# A nanobody against the helix and strand of BolA

The target's only tyrosine sits on a helix, next to a short loop that carries a histidine and leads into a β-strand. This surface belongs to the cell division protein BolA from an unclassified gammaproteobacterium, and the binder is a nanobody. All structures and binding effects described here are computed, and none has been measured.

Target sequence: MNIKSIEDELQNAFPDSQIRVSSEGKLLKLNIKALQFKNITKVKRQQMIYAVINHRIKTGEVHAVSISATGPNEVEK

Starting nanobody: EVQLVESGGGLVQPGGSLRLSCAASGRTSSIHAMAWFRQAPGQEREFVAGIILSSGSTLYADSVRGRFTNSRDNSKNTLYLQMNSLRAEDTAVYYCAAQLLGEYPGVIFIDGLDYWGQGTLVTVSS

Predicted structure:
Amino acid sequence: MNIKSIEDELQNAFPDSQIRVSSEGKLLKLNIKALQFKNITKVKRQQMIYAVINHRIKTGEVHAVSISATGPNEVEK
Amino acid sequence: EVQLVESGGGLVQPGGSLRLSCAASGRTSSIHAMAWFRQAPGQEREFVAGIILSSGSTLYADSVRGRFTNSRDNSKNTLYLQMNSLRAEDTAVYYCAAQLLGEYPGVIFIDGLDYWGQGTLVTVSS
Repeated sequence: MNIKSIEDELQNAFPDSQIRVSSEGKLLKLNIKALQFKNITKVKRQQMIYAVINHRIKTGEVHAVSISATGPNEVEK
Repeated sequence: EVQLVESGGGLVQPGGSLRLSCAASGRTSSIHAMAWFRQAPGQEREFVAGIILSSGSTLYADSVRGRFTNSRDNSKNTLYLQMNSLRAEDTAVYYCAAQLLGEYPGVIFIDGLDYWGQGTLVTVSS
């Protein structure tokens, strides 16, 4: 799994965001704080992130995902 | 609606083995993935092992790789966790969880498990 490539892809999709990417085997761990998440639901935030990385799921690079998606004035969970 | 019932927990000595079972009932045809999680006192719940039902793909946390084996009875909606070479740090309440089929069927969403069992306690102590 190429962490830097995933991070770059997410930075491009979510400009000026705080992004942390790590992995444990084929488990991808994402922590994203972005302005684009302001006033939208947790489910919608996850869908936006999944759309960016879906091609890696289809190739089998990623088998599991852990997502923390927070808006600009929210505390990380 | 899906219901999950874990069994097989207990007290075991270090180096011993246990086999956990998770029986699923209800709308089980909607289940895409099943997984085991565990939570030790004072710790966050952590992923242990998972299986994607459509592909049969399994994955394991690094802490249990080589010691735990996830398996499923193809004719039943029962998930098994064979735990070998148990250590004191494996002491936890073990939870079975199920993820319903959604837009992305090839992946387990660690933060999006839809149904959870009640848990079964595993204690590893001499």

Residues are numbered sequentially along each chain, without an antibody numbering scheme. Replacements are always in the nanobody. Each step is compared with the working design, the best so far, beginning with a starting sequence that the calculation cannot place reliably on the target.

## CDR3 and the target strand

Step 1 makes D111E in CDR3, where the aspartate has no contacts to describe because the starting pose is uncertain. Computed binding goes up sharply, and E111 enters the working design. The glutamate lies against target S66 and I67, hydrogen bonding to the serine and to the isoleucine's backbone. Its extra methylene probably lets the carboxylate reach these partners while the rest of the side chain rests on the strand.

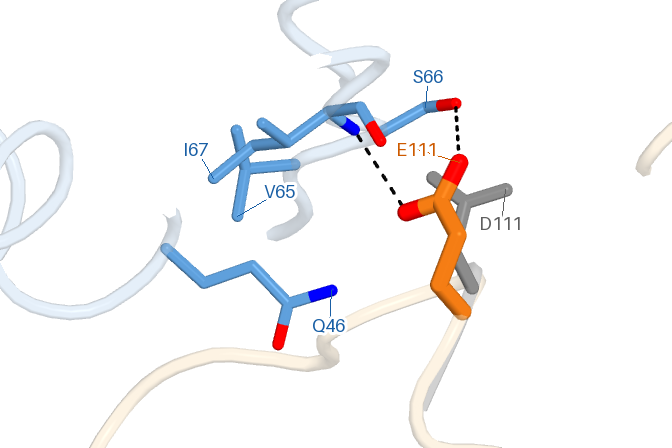
D111E beside target Q46, V65, S66 and I67, with the old side chain in gray, the new one in orange and target residues in blue. Each close-up shows one of several predicted models, with close polar atoms joined by dashes; the description keeps to bonds found in a majority of the models.

Step 2 tries G106D/I108N in CDR3. G106 only grazes target I57 and H63, while I108 rests on target A64 and pairs its backbone with those of H63 and V65. The pair is strongly disfavored by the calculation, which no longer finds a reliable pose. Losing glycine's flexibility or putting a polar amide against alanine could each be responsible.

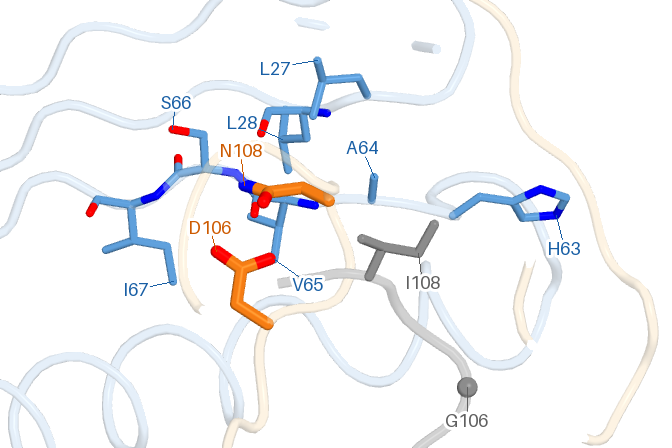
G106D/I108N laid onto the earlier design's pose, near target H63, A64 and V65.

In step 3, E103T/I108Y changes the same isoleucine along with a CDR3 glutamate that hydrogen bonds to target Q47. This is predicted to impair binding severely. The pose again becomes uncertain. Tyrosine may be too bulky for the space beside target A64, although the threonine's share cannot be separated.

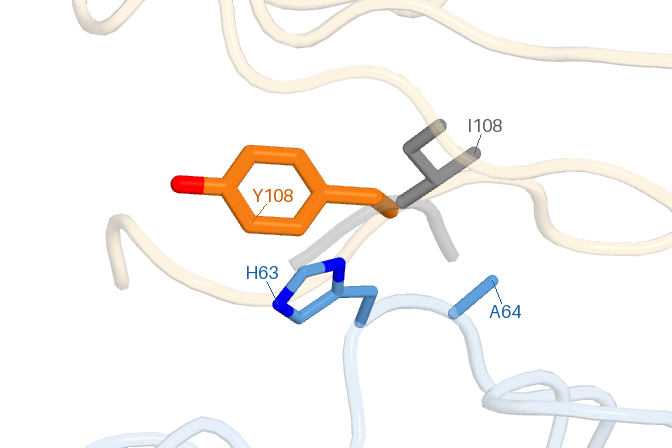
I108Y laid onto the earlier design's pose, beside target H63 and A64.

## The H63 loop and the helix

Step 4 makes L59Q in CDR2, where leucine lies against target L27 and H63. Computed binding goes down. The glutamine touches target K26 and H63 and hydrogen bonds to the histidine, but leaves L27. A polar group must shed water to make such a bond, which may be a poor trade for nonpolar contact.

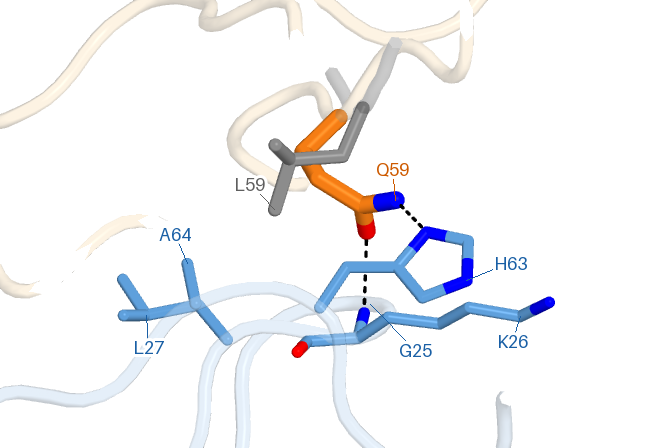
L59Q among target K26, L27, H63 and A64.

Step 5 combines S57I/E103F. The CDR2 serine just brushes target H63, and E103 has its hydrogen bond to target Q47. The pair is predicted to improve binding greatly, and both replacements are carried forward. Binder I57 now sits against H63, and F103 lies on Q47 without that hydrogen bond. Both plausibly bury more surface, but their separate contributions are unknown.

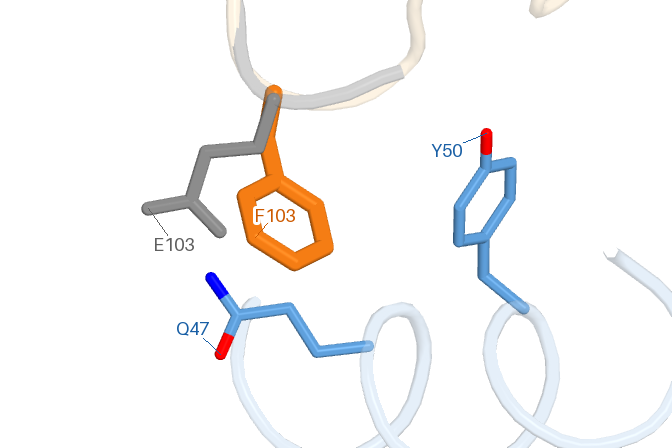
E103F next to target Q47 and Y50.

Step 6 tests F103W/E111N, changing the ring on target Q47 and the glutamate at target S66 and I67. The calculation disfavors this heavily. W103 still contacts Q47, and N111 keeps the bond to the I67 backbone but not the one to S66. Binder framework residue F47 also loses contact with target L27. The shorter, neutral amide may hold the strand less well, or the larger ring may fit poorly.

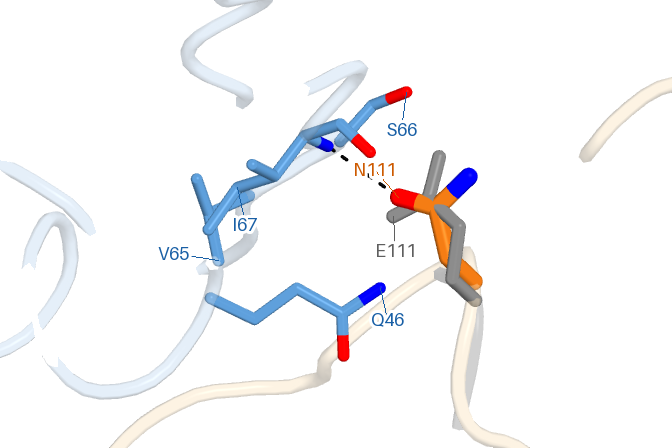
E111N beside target V65, S66 and I67.

Step 7 is Y104Q/I108L. Binder Y104 leans on target Q46 and Y50, and I108 pairs with the strand at target A64. The combination is predicted to be harmful. L108 preserves the isoleucine's contacts, whereas Q104 retains only Y50. Binder P105 also loses its backbone hydrogen bond to Y50, and binder V107 leaves target V65. This points toward the missing aromatic ring, though a subtler cost from leucine remains possible.

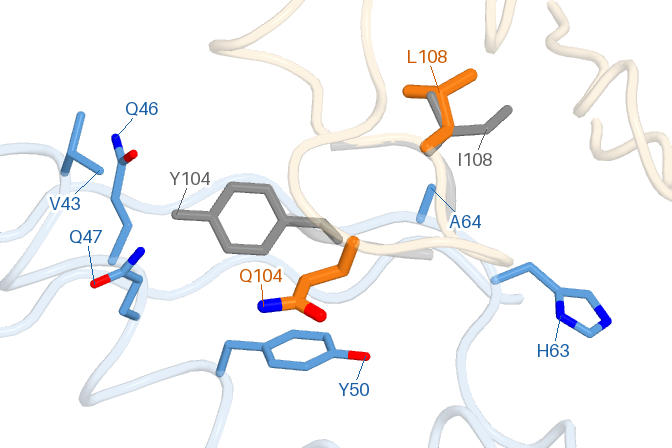
Y104Q/I108L with target Q46, Y50, H63 and A64.

## Around target L27

Step 8 introduces L59F/I110D. At this point L59 touches target H63, while I110 in CDR3 contacts target L27, V65 and S66 and pairs with the V65 backbone. Computed binding falls steeply, and no dependable pose remains. Burying a carboxylate between leucine and valine would be costly, and the larger residue at 59 may add to the trouble.

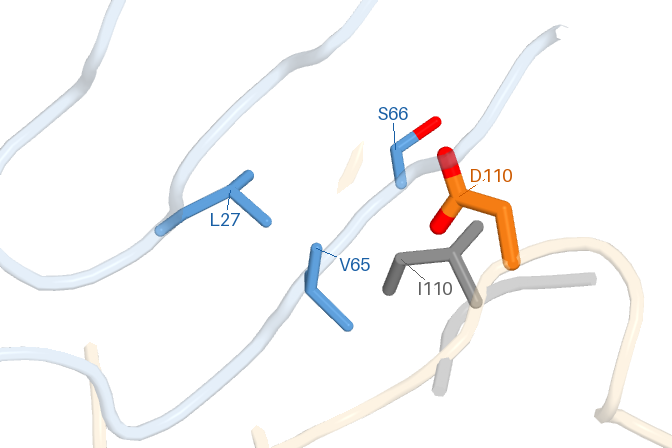
I110D laid onto the earlier design's pose, beside target L27, V65 and S66.

Step 9 makes I110V alone, removing one carbon from the side chain that meets target L27, V65 and S66. The calculation disfavors it. Valine keeps the backbone pairing and touches L27 and S66, but no longer nestles against V65. In the framework, binder D62 leaves target E24 and binder E46 approaches that like charge. Isoleucine probably fills this spot more completely.

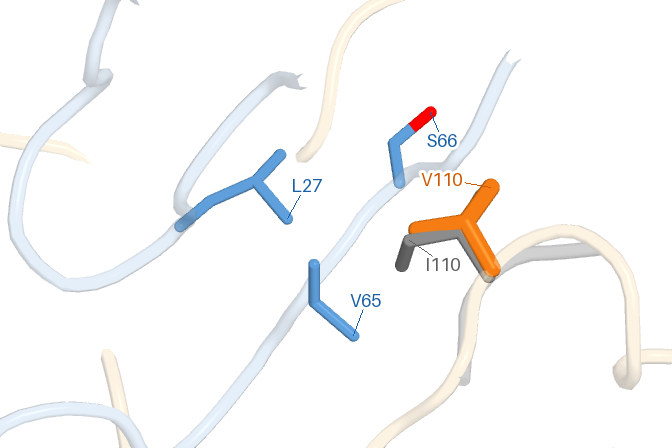
I110V against target L27, V65 and S66.

Step 10 pairs L59D/F109Y, altering the leucine on target H63 and a CDR3 phenylalanine that touches target Q46 and I67. These are predicted to be very harmful together. D59 stays by H63 and reaches target K26, bonding to its backbone. Y109 adds a hydrogen bond to Q46 and contact with target V65. The added contacts do not explain the loss, though both new polar groups may be costly to strip of water.

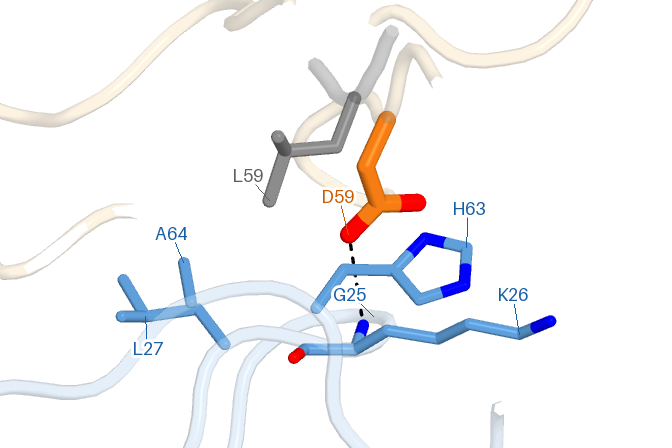
L59D near target K26, L27 and H63.

## Target Y50 and its neighbors

Step 11 makes L101P/P105H in CDR3. L101 has no lasting contact with the target, and P105 hydrogen bonds through its backbone to target Y50. The pair is favored by the calculation and joins the working design. P101 also makes no lasting contact, H105 keeps the backbone bond, and binder F103 gains contact with target Q46. Relocating a proline may help the loop settle on the helix, but neither replacement can be credited alone.

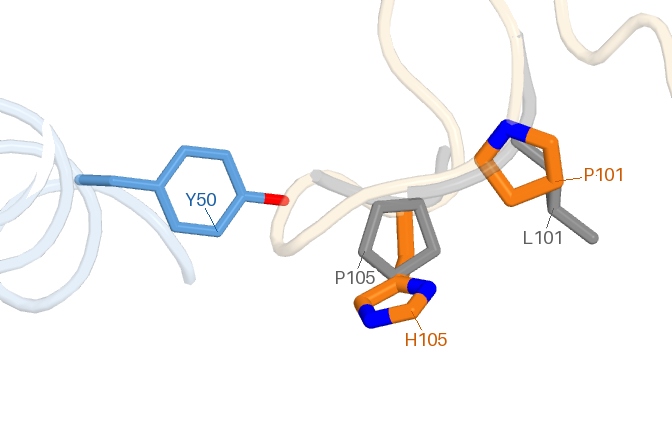
L101P/P105H with target Y50.

Step 12 tries L59V/V107P. L59 now lies on target H63 and A64, and V107 sits among target Y50, I57, H63 and A64. Computed binding drops a long way. The nanobody shifts, neither new residue holds a contact, and the links from binder F103 to target Q46 and binder H105 to Y50 disappear. Proline may distort the loop where it bridges helix and strand, while valine at 59 may be too short.

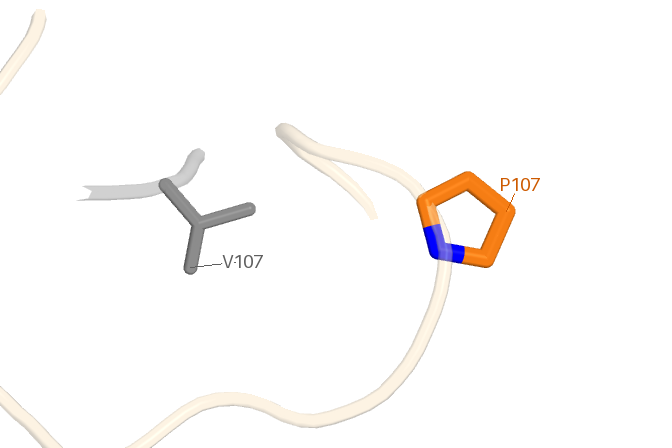
V107P with the old binder laid onto the new pose, where no target residue is close enough to be drawn.

In step 13, I57S/E111D restores the starting residues at positions that contact target H63 and target S66 and I67, respectively. A large loss of binding is predicted. S57 only skims H63. D111 hydrogen bonds to the same partners as glutamate but no longer lies against I67, and binder F47 leaves target L27. Together with step 1, this suggests that length matters at 111 even when charge is unchanged, although the serine may also contribute.

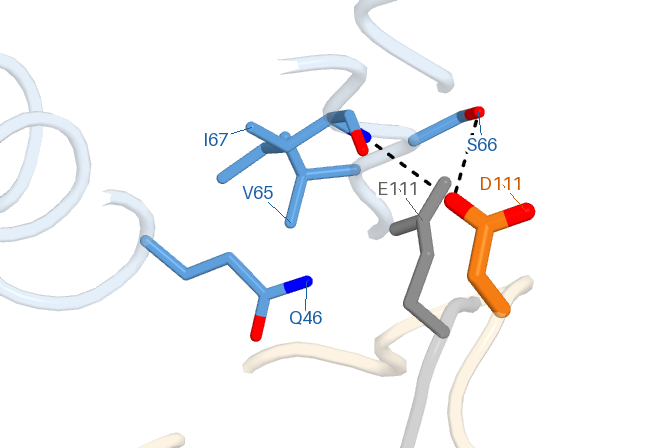
E111D beside target V65, S66 and I67.

Step 14 makes I57F/L59R, replacing the CDR2 residues that lie on target H63, with L59 also touching target A64. The calculation strongly disfavors the pair and cannot settle on a pose. Both side chains are larger and may crowd the histidine, and arginine would also bring positive charge toward target K26.

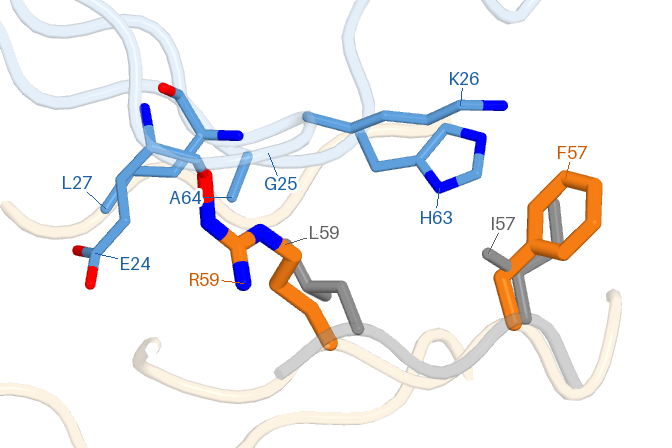
I57F/L59R near target K26, L27, H63 and A64.

## The Q46 and H63 sides of the site

Step 15 tests F109Y by itself, adding a hydroxyl to the ring that touches target Q46 and I67. It is predicted to impair binding greatly. The tyrosine keeps those contacts, hydrogen bonds to Q46 and reaches target V65, so the contacts alone give no explanation. The hydroxyl may be awkward to bury between helix and strand. This replacement could by itself account for the loss in step 10.

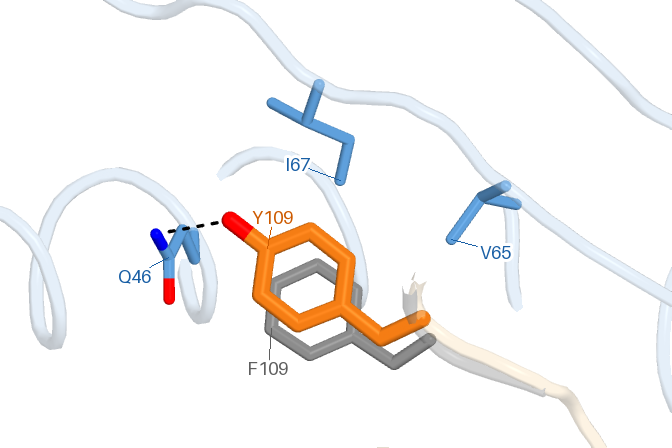
F109Y among target Q46, V65 and I67.

Step 16 is S55D/F109I, changing that same ring and a CDR2 serine with no persistent target contact. Computed binding goes down markedly. D55 makes no persistent contact either, while I109 loses target Q46 and only grazes V65 and I67. A short, branched side chain probably cannot span the gap that the flat ring fills, though the added charge is not tested separately.

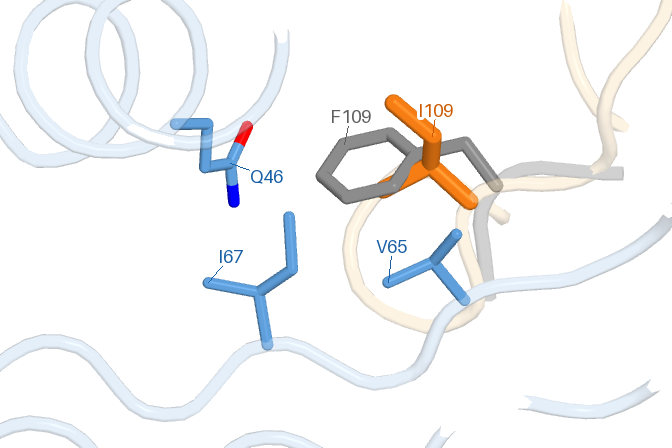
F109I among target Q46, V65 and I67.

Step 17 makes I57T, at the binder isoleucine resting on target H63. The replacement is predicted to be harmless, with no clear gain, so the working design keeps isoleucine. Threonine maintains the contact. Both residues branch at the β-carbon, which suggests that compact shape matters more here than being wholly nonpolar.

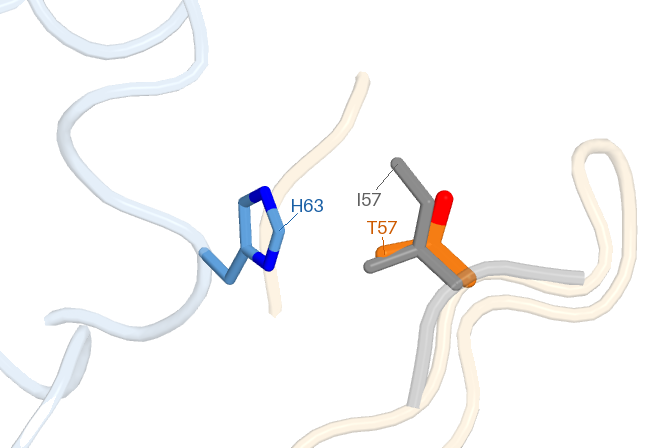
I57T against target H63.

Step 18 changes the same H63 contact with I57R. Binding is predicted to weaken. Arginine still touches target H63, and binder L59 picks up target K26, so no lost contact explains the result. A long, flexible, charged side chain may cost more to hold in place without gaining an acidic partner.

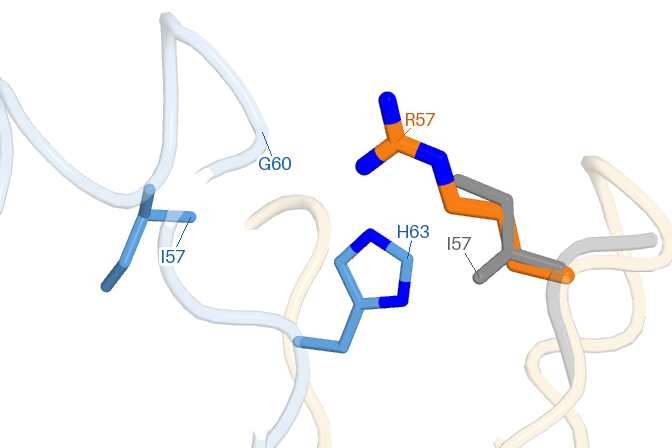
I57R near target I57, G60 and H63.

Step 19 combines L59Y/F109M, replacing the leucine on target H63 and A64 and the ring on target Q46 and I67. The calculation disfavors this by a wide margin. Y59 loses A64, and M109 exchanges I67 for target V65. Binder I57 also leaves H63, and binder D62 loses its backbone hydrogen bond to target E24. Tyrosine may displace its CDR2 neighbor, and flexible methionine may be a poor substitute for a rigid ring.

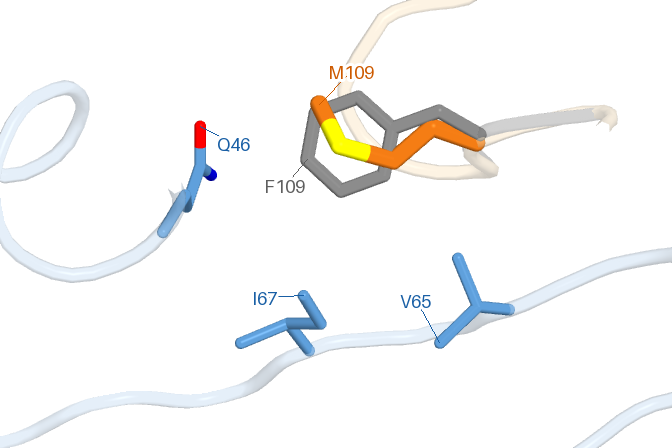
F109M among target Q46, V65 and I67.

## What this target wants

The best design overall is the one reached in step 11, carrying S57I/L101P/E103F/P105H/D111E. It has a confidently modelled interface and is predicted to bind far better than the start.

Final nanobody: EVQLVESGGGLVQPGGSLRLSCAASGRTSSIHAMAWFRQAPGQEREFVAGIILSSGITLYADSVRGRFTNSRDNSKNTLYLQMNSLRAEDTAVYYCAAQLPGFYHGVIFIEGLDYWGQGTLVTVSS

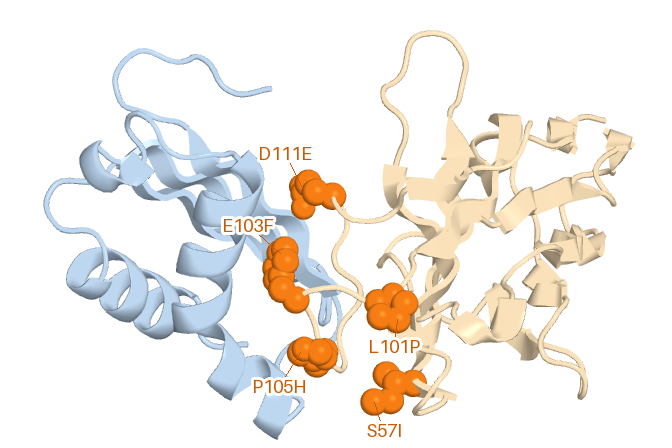
The whole final complex, with the target in pale blue, the binder in pale orange and side chains that differ from the start as orange spheres.

The predictions favor a CDR3 that pairs with the target strand while covering the adjacent helix. Binder I108 and I110 make the backbone bonds to target H63 and V65, and isoleucine suits 110 better than valine. Phenylalanine is preferred at 109, between target Q46 and I67, and glutamate at 111, where it reaches target S66 and I67. On the helix, the favored arrangement has aromatic binder residues 103 and 104 against target Y50, a backbone bond from 105, and V107 tucked between helix and strand, although these positions were only changed in pairs.

Beside target H63, the calculation prefers a compact, branched isoleucine or threonine at binder position 57 and leucine at 59. In the framework, F47 covers target L27, and D62 bonds through its backbone to target E24 despite their like charges.

The clearest things to avoid, according to the predictions, are a hydroxyl on the ring at 109, a shorter side chain at 110 or 111, arginine at 57 and glutamine at 59. Paired replacements also caution against polar or bulky residues at 108, charge at 110 and proline at 107. On this surface, a close fit appears to be worth more than an added hydrogen bond.